# Fitting an antibody to the loops of a Piscirickettsiaceae protein

The surface this antibody covers is mostly loops, one displaying two tryptophans and another a lysine and a phenylalanine. It belongs to the NADH:ubiquinone oxidoreductase intermediate-associated protein 30 domain-containing protein from Piscirickettsiaceae.

The target sequence, possibly a single domain: MSHELHELYNQDFNKPAQWRFVSDGVMGGQSQGKVTLAERNESGCSCLEGQVSLANNGGFIQMQLDLQAFNDGEVYNAQGFDGLYLEVLGNSQEYSVHLRTTQLWLPWQSFRQSFKVTPQWQRIYLPFTDFESYKTFAKLDVHKLKRLGLLAIGREFEADVCVRSLGFYKNKTISV

The starting antibody variable domains: VH: QVQLVQSGAEVKKPGESVKVSCKASGYTFTSYFMHWVRQAPGQGLEWMGWIIPGNGDTQYNEKFKGRVTITADKSTSTAYMELSSLRSEDTAVYYCARQKYNDTYWGQGTTVTVSS VL: DIQMTQSPSSLSASVGDRVTITCKASQNIDKYLAWYQQKPGKAPKLLISSASILASGVPSRFSGSGSGTDFTLTISSLQPEDFATYFCQQSYTETYTFGQGTKVEIK

The predicted pose of the binder on its target:
């Protein structure tokens, strides 16, 4: 199956916004980490690194990207795309992408989808239909995107995951 | 018009359980948070937890985790809070409150008295 | 948990006075703070949401300000019906917390 890609972010060529580190320290947690600029397997990337701790009702670290920076500060309308893609590499652990939209009133609500990484660069595809609502009855509205977070969450483990590019994709239908 | 009508006063003994109801009308019951908040005599407000009735998601104050259960019945538009293993310090007025974005509407309160 | 500390715990003021109540969060809660008014024997009533947004039907003498950790509720000219206890409350995390309350008494 082939995909038509719309690149938003590429570490080496197109980064109108920067990743921002956030931890559960904002809620009293003890997870430690950082976002670093790095080169991995000959590609420039941004890496989320650290140690997730469940202490003090915590349990995450993340790096966040403001999607509004790609639309002059306004919400991003992803109508017409089938999902997100990311090019990722890491320590063979499971991570999560969280989307926030204007539908969400509270900072702890999200739409989320998990994925696994390998030590080699891979493009992963995250269909919009596979995002699950967290602490909201709203369903993901792709017309209203505000922010993307990449999270190490939900258990104690060492986080090491890098992103070199991301954007949206369409599935192509191939006729015989 | 939003209304939250809570069940009547309860008198309980230590070790028993209490289940307080909160019947909602005048809005879409399934879509918004329903909170439970208590207030001991002469004391401040203490948040106990919330539920999203449409999907059953909950969150609890860690102080009450293991003793409190918050549920909702969509067919009757009624939320419930059950507190088990009651102690004298659980004597309080118990409120339900619906949160719709920035707007919060409170029930009338239910007095629960725990005495030996 | 995020602790919310109100000051003062109580105060006495005269009709017409400007009254200021503060609320301090133990960590940054951005703008996710509400103020409630509670009269004796009654349920609390929302006054202000998102630190500064006045709720529907609340008189304009009430105002809120602040962000981050320090927040203020102001009553510009105290009226007899403002005799009540006032609470702040954070919604920055999934686990809500209230301040301990400030009792406003009329001299």
């Amino acid at each position: 199956m082939s995909h038509e890609l719309h690149e938003l972010y590429n570490q080496d060529f197109n980064k109108p916004a920067q990743w921002r580190f956030v931890s559960d320290g904002v809620m009293g947690g003890q997870s430690q980490g950082k976002v670093t600029l790095a080169e991995r397997n000959e590609s420039g990337c941004s890496c989320l690194e650290g140690q997730v701790s469940l202490a003090n009702n915590g349990g995450f670290i993340q790096m966040q990207l403001d999607l509004q920076a790609f639309n002059d500060g306004e919400v991003y309308n992803a109508q017409g795309f089938d999902g997100l893609y990311l090019e990722v590499l890491g320590n063979s652990q499971e991570y999560s992408v969280h989307l926030r939209t204007t539908q969400l009133w509270l900072p702890w609500q999200s739409f989320r989808q998990s994925f696994k990484v390998t030590p080699q660069w891979q493009r992963i595809y995250l269909p919009f239909t596979d995002f699950e609502s967290y602490k909201t009855f709203a369903k993901l509205d792709v017309h209203k995107l505000k922010r993307l977070g990449l999270l190490a969450i939900g258990r104690e483990f060492e986080a090491d995951v890098c992103v070199r590019s991301l954007g949206f994709y369409k599935n192509k239908t191939i006729s015989v | 018009q939003v209304q939250l009508v809570q069940s009547g006063a309860e008198v309980k003994k230590p070790g028993e359980s209490v289940k307080v109801s909160c019947k909602a009308s005048g809005y879409t019951f399934t879509s918004y948070f329903m909170h439970w908040v208590r207030q001991a005599p002469g004391q401040g407000l203490e948040w106990m937890g919330w539920i999203i009735p449409g999907n059953g998601d909950t969150q609890y104050n860690e102080k009450f985790k293991g003793r409190v259960t918050i549920t909702a019945d969509k067919s009757t538009s009624t939320a419930y809070m059950e507190l088990s293993s009651l102690r004298s310090e659980d004597t309080a007025v118990y409120y339900c409150a619906r949160q719709k974005y920035n707007d919060t509407y409170w029930g009338q309160g239910t007095t629960v008295t725990v005495s030996s | 948990d995020i602790q919310m500390t109100q000051s003062p715990s109580s105060l006495s003021a005269s009709v017409g006075d400007r009254v200021t109540i503060t609320c301090k969060a133990s960590q940054n809660i951005d703008k996710y703070l509400a103020w409630y008014q509670q009269k004796p024997g009654k349920a609390p009533k929302l006054l202000i949401s998102s630190a500064s947004i006045l709720a529907s039907g609340v008189p304009s003498r009430f105002s809120g300000s602040g962000s981050g950790t320090d927040f203020t509720l102001t009553i510009s000219s105290l009226q007899p019906e403002d005799f009540a206890t006032y609470f702040c409350q954070q919604s920055y995390t999934e686990t809500y917390t209230f301040g301990q309350g400030t009792k406003v008494e009329i001299k």

Numbering runs sequentially along each chain. Every structure and binding effect here is computed, and none is measured. Each design modifies the reference, meaning the best design so far.

## 1. Heavy-chain p.Thr58Tyr

Heavy-chain Thr58 hydrogen-bonds through its backbone to target Lys135. Is p.Thr58Tyr likely to make the antibody stickier? Yes, it is predicted to be stickier, and the substitution is carried forward. Tyr58 makes the same backbone bond, so the contacts do not explain the gain.

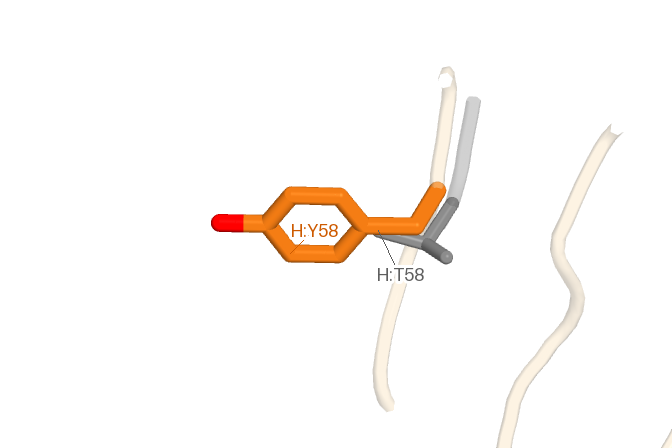
Heavy-chain p.Thr58Tyr, with the old side chain gray and the new one orange; target residues, otherwise blue, are too distant to appear. Each close-up shows one of several predicted models, with close polar atoms joined by dashes; some don't hold up in repeat predictions, and the text doesn't count them.

## 2. Heavy-chain p.Ile52Leu and p.Asp57Ala, light-chain p.Ser91Ile

Heavy-chain Ile52 rests against target Lys135 and Thr136, while heavy-chain Asp57 touches that lysine and bonds to its backbone. The backbone of light-chain Ser91 bonds to target Trp108. How does replacing all three compare with the reference? Predicted affinity falls far short. No reliable binding arrangement emerges, so no single substitution can be blamed.

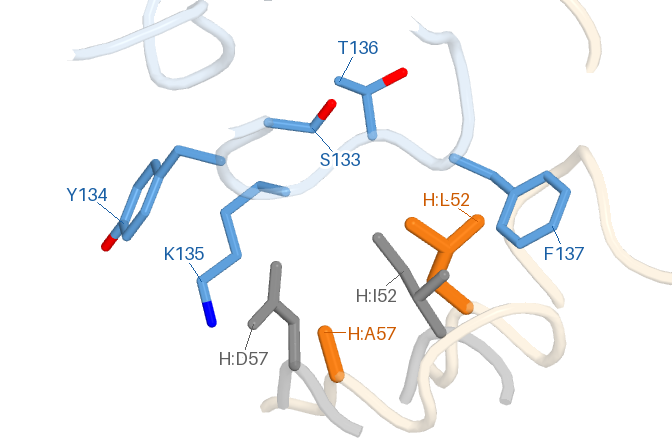
Heavy-chain p.Ile52Leu and p.Asp57Ala beside target Lys135 and Thr136.

## 3. Heavy-chain p.Phe33Asn

Heavy-chain Phe33 nestles against target Trp105, Leu106 and Trp108. Can p.Phe33Asn be regarded as beneficial? No, it is predicted to be highly detrimental. The antibody's placement becomes uncertain, plausibly because a small polar amide cannot cover this greasy patch as a phenyl ring does.

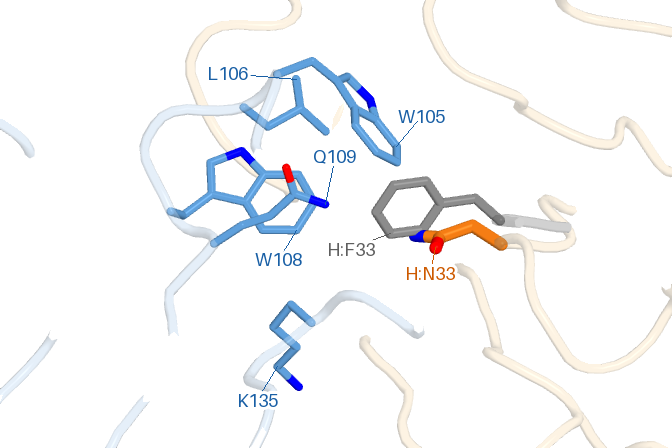
Heavy-chain p.Phe33Asn, overlaid on the reference near target Trp105, Leu106 and Trp108.

## 4. Heavy-chain p.Ile52Phe and p.Asp57Glu, light-chain p.Tyr96Arg

Heavy-chain Ile52 and Asp57 both meet target Lys135, and light-chain Tyr96 leans on target Trp108. Do these substitutions raise, lower or preserve binding? They lower predicted binding sharply, leaving no dependable structure. Crowding near the lysine or lost aromatic contact with the tryptophan could be responsible.

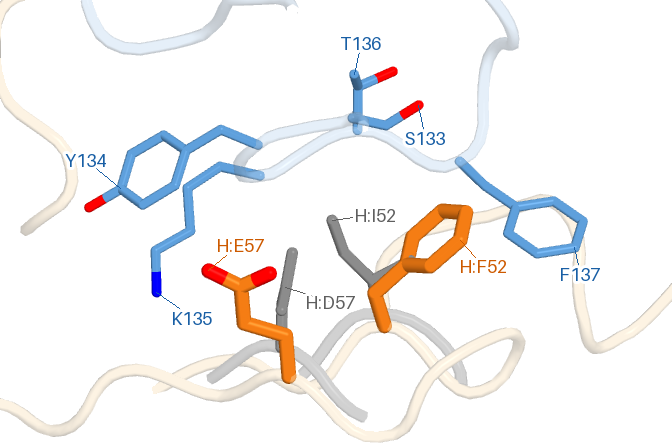
Heavy-chain p.Ile52Phe and p.Asp57Glu, overlaid on the reference near target Ser133 through Phe137.

## 5. Heavy-chain p.Thr30Tyr, light-chain p.Tyr92Phe and p.Glu94Lys

Heavy-chain Thr30 touches target Phe137, and light-chain Tyr92 touches target Pro107. Light-chain Glu94 lies against target Trp108 and Lys135 and hydrogen-bonds to Tyr134. Are these substitutions tolerated? No, much of the predicted affinity is lost. The complex is too uncertain to inspect, though a new positive charge beside target Lys135 is one suspect.

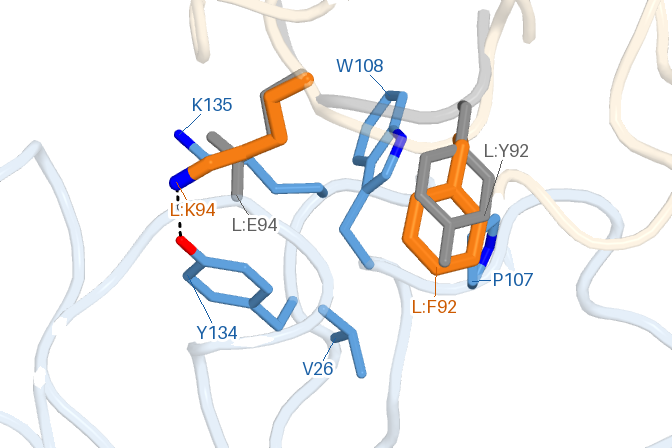
Light-chain p.Glu94Lys and p.Tyr92Phe with target Pro107, Trp108 and Lys135.

## 6. Heavy-chain p.Tyr101Arg

Heavy-chain Tyr101 sits against target Trp105 and uses its own backbone to bond to it. How does p.Tyr101Arg fare? It fares far better in the prediction and becomes the reference. Arg101 retains contact with the tryptophan and hydrogen-bonds to the backbone of target Thr102 and Gln103. Those bonds may help, but so may simply removing an ill-fitting ring.

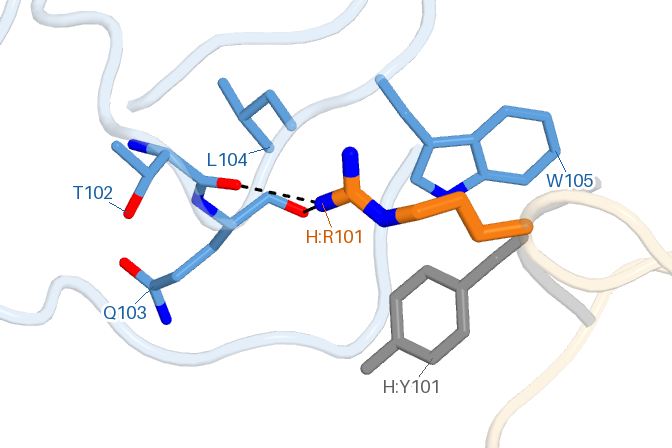
Heavy-chain p.Tyr101Arg beside target Thr102, Gln103 and Trp105.

## 7. Heavy-chain p.Asn55Tyr

Heavy-chain Asn55 bonds to the backbone of target Thr136 and touches Phe137. Is p.Asn55Tyr likely to make the antibody stickier? No, it is predicted to be far less sticky. Tyr55 touches and bonds to both target residues, but its neighbors suffer. Heavy-chain Thr30 loses target Phe137, heavy-chain Ile52 loses target Thr136, and heavy-chain Asp57 loses its bond to target Lys135. The larger ring probably disturbs the surrounding fit.

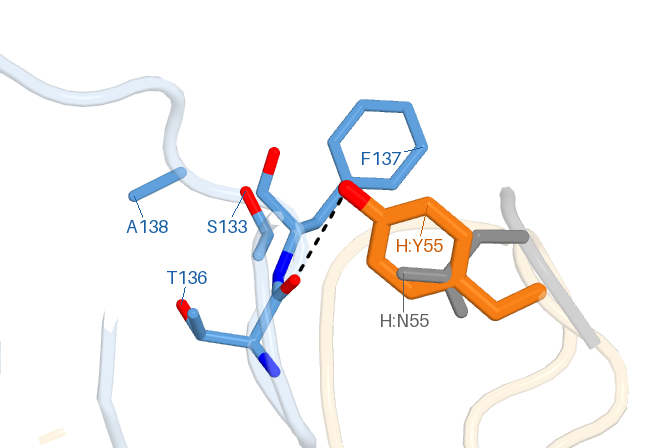
Heavy-chain p.Asn55Tyr with target Thr136 and Phe137.

## 8. Heavy-chain p.Gly54Ile and p.Asp57Gln, light-chain p.Glu94Asp

Heavy-chain Gly54 only grazes target Phe137, and heavy-chain Asp57 bonds to the backbone of target Lys135. Light-chain Glu94 now forms a salt bridge with that lysine, alongside its bond to target Tyr134. How does this trio of substitutions compare with the reference? It outperforms the reference in predicted affinity, and all three are kept.

Ile54 lies against target Phe137, which trades heavy-chain Thr30 and Asn55 for heavy-chain Phe33 and Ile52. Gln57 bonds to the backbone of target Ser133 and Lys135. Asp94 keeps the salt bridge but releases target Tyr134, and heavy-chain Tyr58 loses its backbone bond. Better hydrophobic cover for the target's phenylalanine may contribute, though the substitutions' effects cannot be separated.

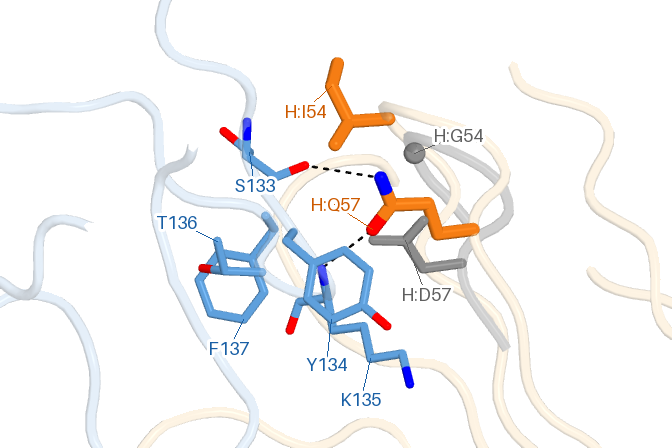
Heavy-chain p.Asp57Gln and p.Gly54Ile beside target Ser133, Lys135 and Phe137.

## 9. Heavy-chain p.Arg101Val

Heavy-chain Arg101 touches target Trp105 and bonds to the backbone of Thr102. Is p.Arg101Val beneficial? No, it is predicted to be largely inconsequential, and arginine stays. Valine keeps only the tryptophan contact, suggesting that the hydrogen bond is dispensable and that the earlier gain owes something to removing tyrosine.

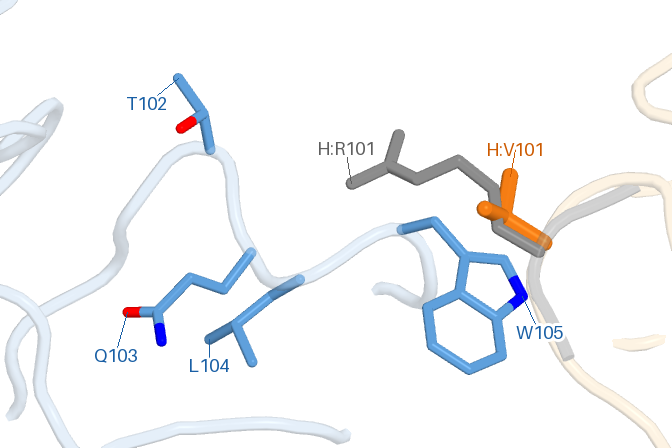
Heavy-chain p.Arg101Val near target Thr102 and Trp105.

## 10. Light-chain p.Thr93Arg

The backbone of light-chain Thr93 bonds to target Trp108. Does p.Thr93Arg raise, lower or preserve binding? It greatly lowers computed binding, and the antibody finds no convincing placement. Even a backbone bond depends on loop shape, which a long, charged side chain might distort.

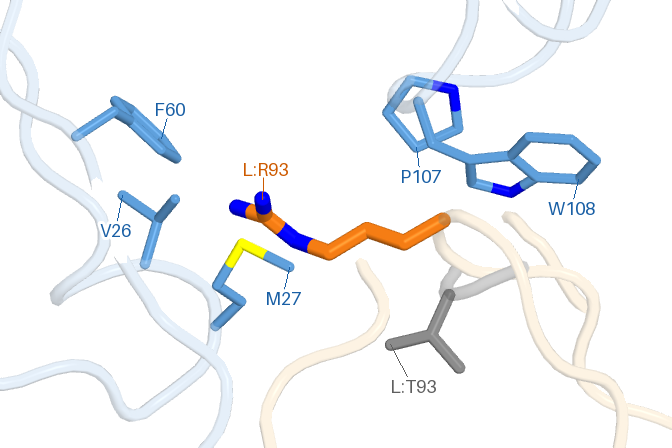
Light-chain p.Thr93Arg, overlaid on the reference near target Val26, Pro107 and Trp108.

## 11. Heavy-chain p.Phe33Leu, p.Trp50Tyr and p.Lys100Ile

Heavy-chain Phe33 and Trp50 both press on target Trp108, with Trp50 also meeting target Lys135. Heavy-chain Lys100 just brushes target Trp105. Can all three change without loss of affinity? No, predicted affinity drops steeply. There is no trustworthy structure to explain why, but shrinking two aromatic side chains could leave a gap.

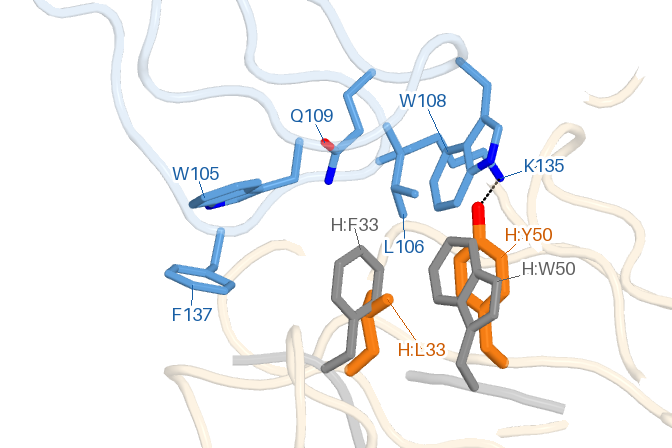
Heavy-chain p.Phe33Leu and p.Trp50Tyr with target Trp105, Trp108 and Lys135.

## 12. Heavy-chain p.Ile52Phe and p.Ile54Val, light-chain p.Thr93Tyr

Both heavy-chain isoleucines contact target Phe137, while light-chain Thr93 bonds to target Trp108. How does this design fare? Its predicted binding is far worse, and its geometry is unresolved. Added bulk at heavy-chain 52 or light-chain 93 would fit earlier losses, but neither is isolated here.

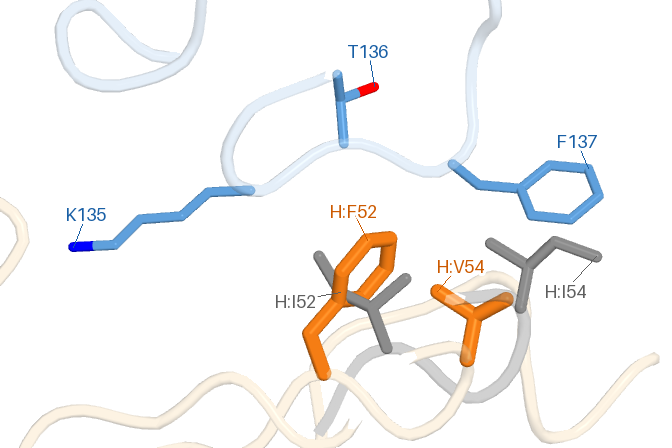
Heavy-chain p.Ile52Phe and p.Ile54Val beside target Lys135, Thr136 and Phe137.

## 13. Heavy-chain p.Phe33Ile

Heavy-chain Phe33 spans both target loops, touching Trp105, Leu106, Trp108 and Phe137. Is p.Phe33Ile likely to be stickier? No, it is predicted to be less sticky. Isoleucine only skims those residues and target Gln109. It costs less than asparagine does, suggesting that hydrophobicity helps but cannot replace the ring's reach.

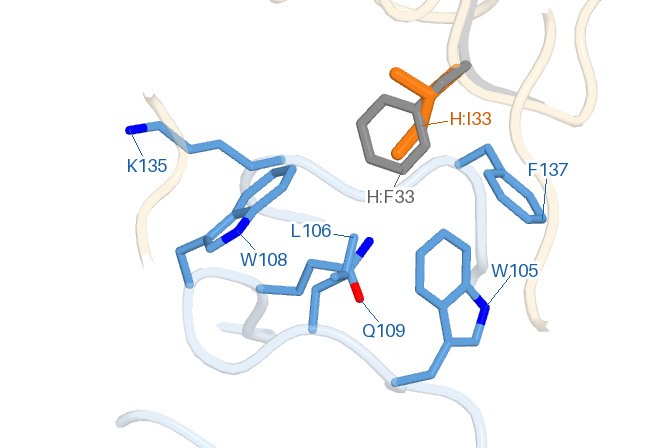
Heavy-chain p.Phe33Ile among target Trp105, Leu106, Trp108 and Phe137.

## 14. Heavy-chain p.Phe33Lys

The reference retains heavy-chain Phe33 against that same hydrophobic cluster. How does p.Phe33Lys compare? It falls far short in predicted affinity, with no credible bound arrangement. Burying a charge among nonpolar side chains is probably too costly.

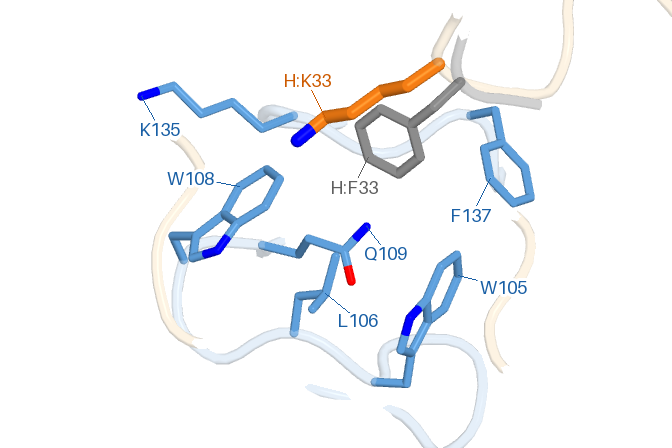
Heavy-chain p.Phe33Lys, overlaid on the reference near target Trp105, Leu106 and Trp108.

## 15. Light-chain p.Ser91Asp

Light-chain Ser91 offers a backbone hydrogen bond to target Trp108. Can p.Ser91Asp be regarded as beneficial? No, modelled binding is about the same, so serine stays. Aspartate keeps the bond and adds contact with target Leu106, apparently to little net effect.

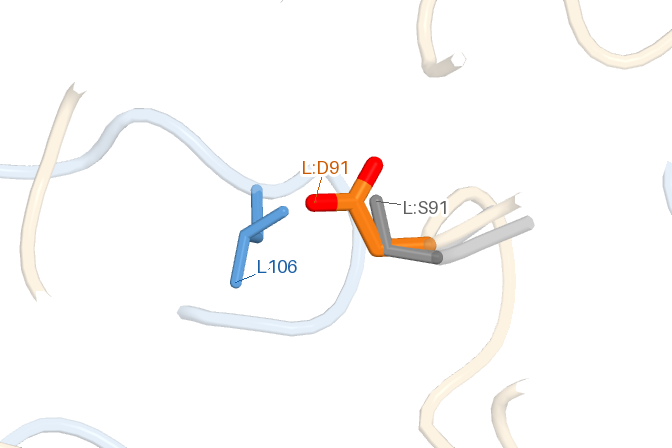
Light-chain p.Ser91Asp beside target Leu106.

## 16. Light-chain p.Tyr92Ile

Light-chain Tyr92 rests on target Pro107 and bonds to the backbone of target Val26. Does p.Tyr92Ile raise, lower or preserve binding? It roughly preserves predicted binding, and the reference stands. Isoleucine loses the bond and only grazes target Pro107 and Trp108, so the tyrosine's contacts seem dispensable.

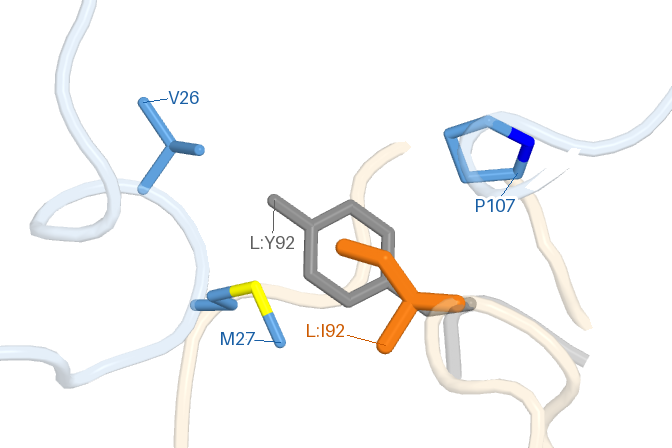
Light-chain p.Tyr92Ile near target Val26, Met27 and Pro107.

## What this target wants

Design 8 is the best overall, predicted to bind far better than the start, with a confidently modelled interface. It carries heavy-chain p.Gly54Ile, p.Asp57Gln, p.Thr58Tyr and p.Tyr101Arg, plus light-chain p.Glu94Asp.

Its sequence: VH: QVQLVQSGAEVKKPGESVKVSCKASGYTFTSYFMHWVRQAPGQGLEWMGWIIPINGQYQYNEKFKGRVTITADKSTSTAYMELSSLRSEDTAVYYCARQKRNDTYWGQGTTVTVSS VL: DIQMTQSPSSLSASVGDRVTITCKASQNIDKYLAWYQQKPGKAPKLLISSASILASGVPSRFSGSGSGTDFTLTISSLQPEDFATYFCQQSYTDTYTFGQGTKVEIK

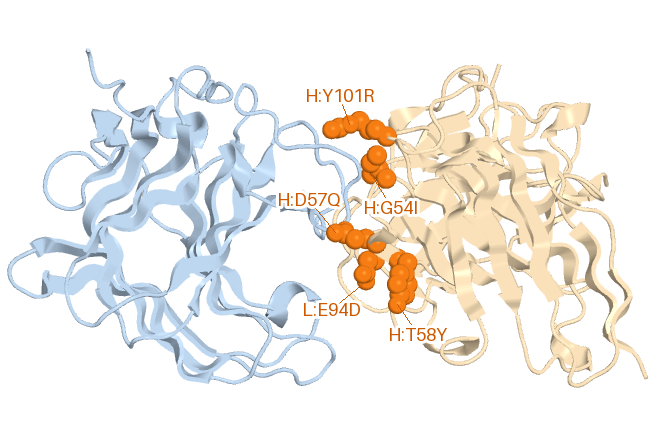
The whole final complex, with the target pale blue, the antibody pale orange and the substituted side chains as orange spheres.

The predictions favor an aromatic surround for target Trp108. The evidence is clearest for heavy-chain Phe33, since heavy-chain Trp50 and light-chain Tyr96 change only in combinations. Light-chain 91 and 93 supply backbone bonds, with serine or aspartate at the first and threonine at the second. Beside target Trp105, heavy-chain 101 appears to prefer arginine or valine to tyrosine.

Along the other loop, the favored combination places heavy-chain Ile52 and Ile54 against target Phe137, the amides of heavy-chain Asn55 and Gln57 against target backbone, and an acid at light-chain 94 beside target Lys135. Tyrosine is preferred to threonine at heavy-chain 58, for unclear reasons.

The predictions argue against polar or charged residues at heavy-chain 33 and bulky ones at heavy-chain 55 or light-chain 93. They also discourage gaining contacts at one position at its neighbors' expense.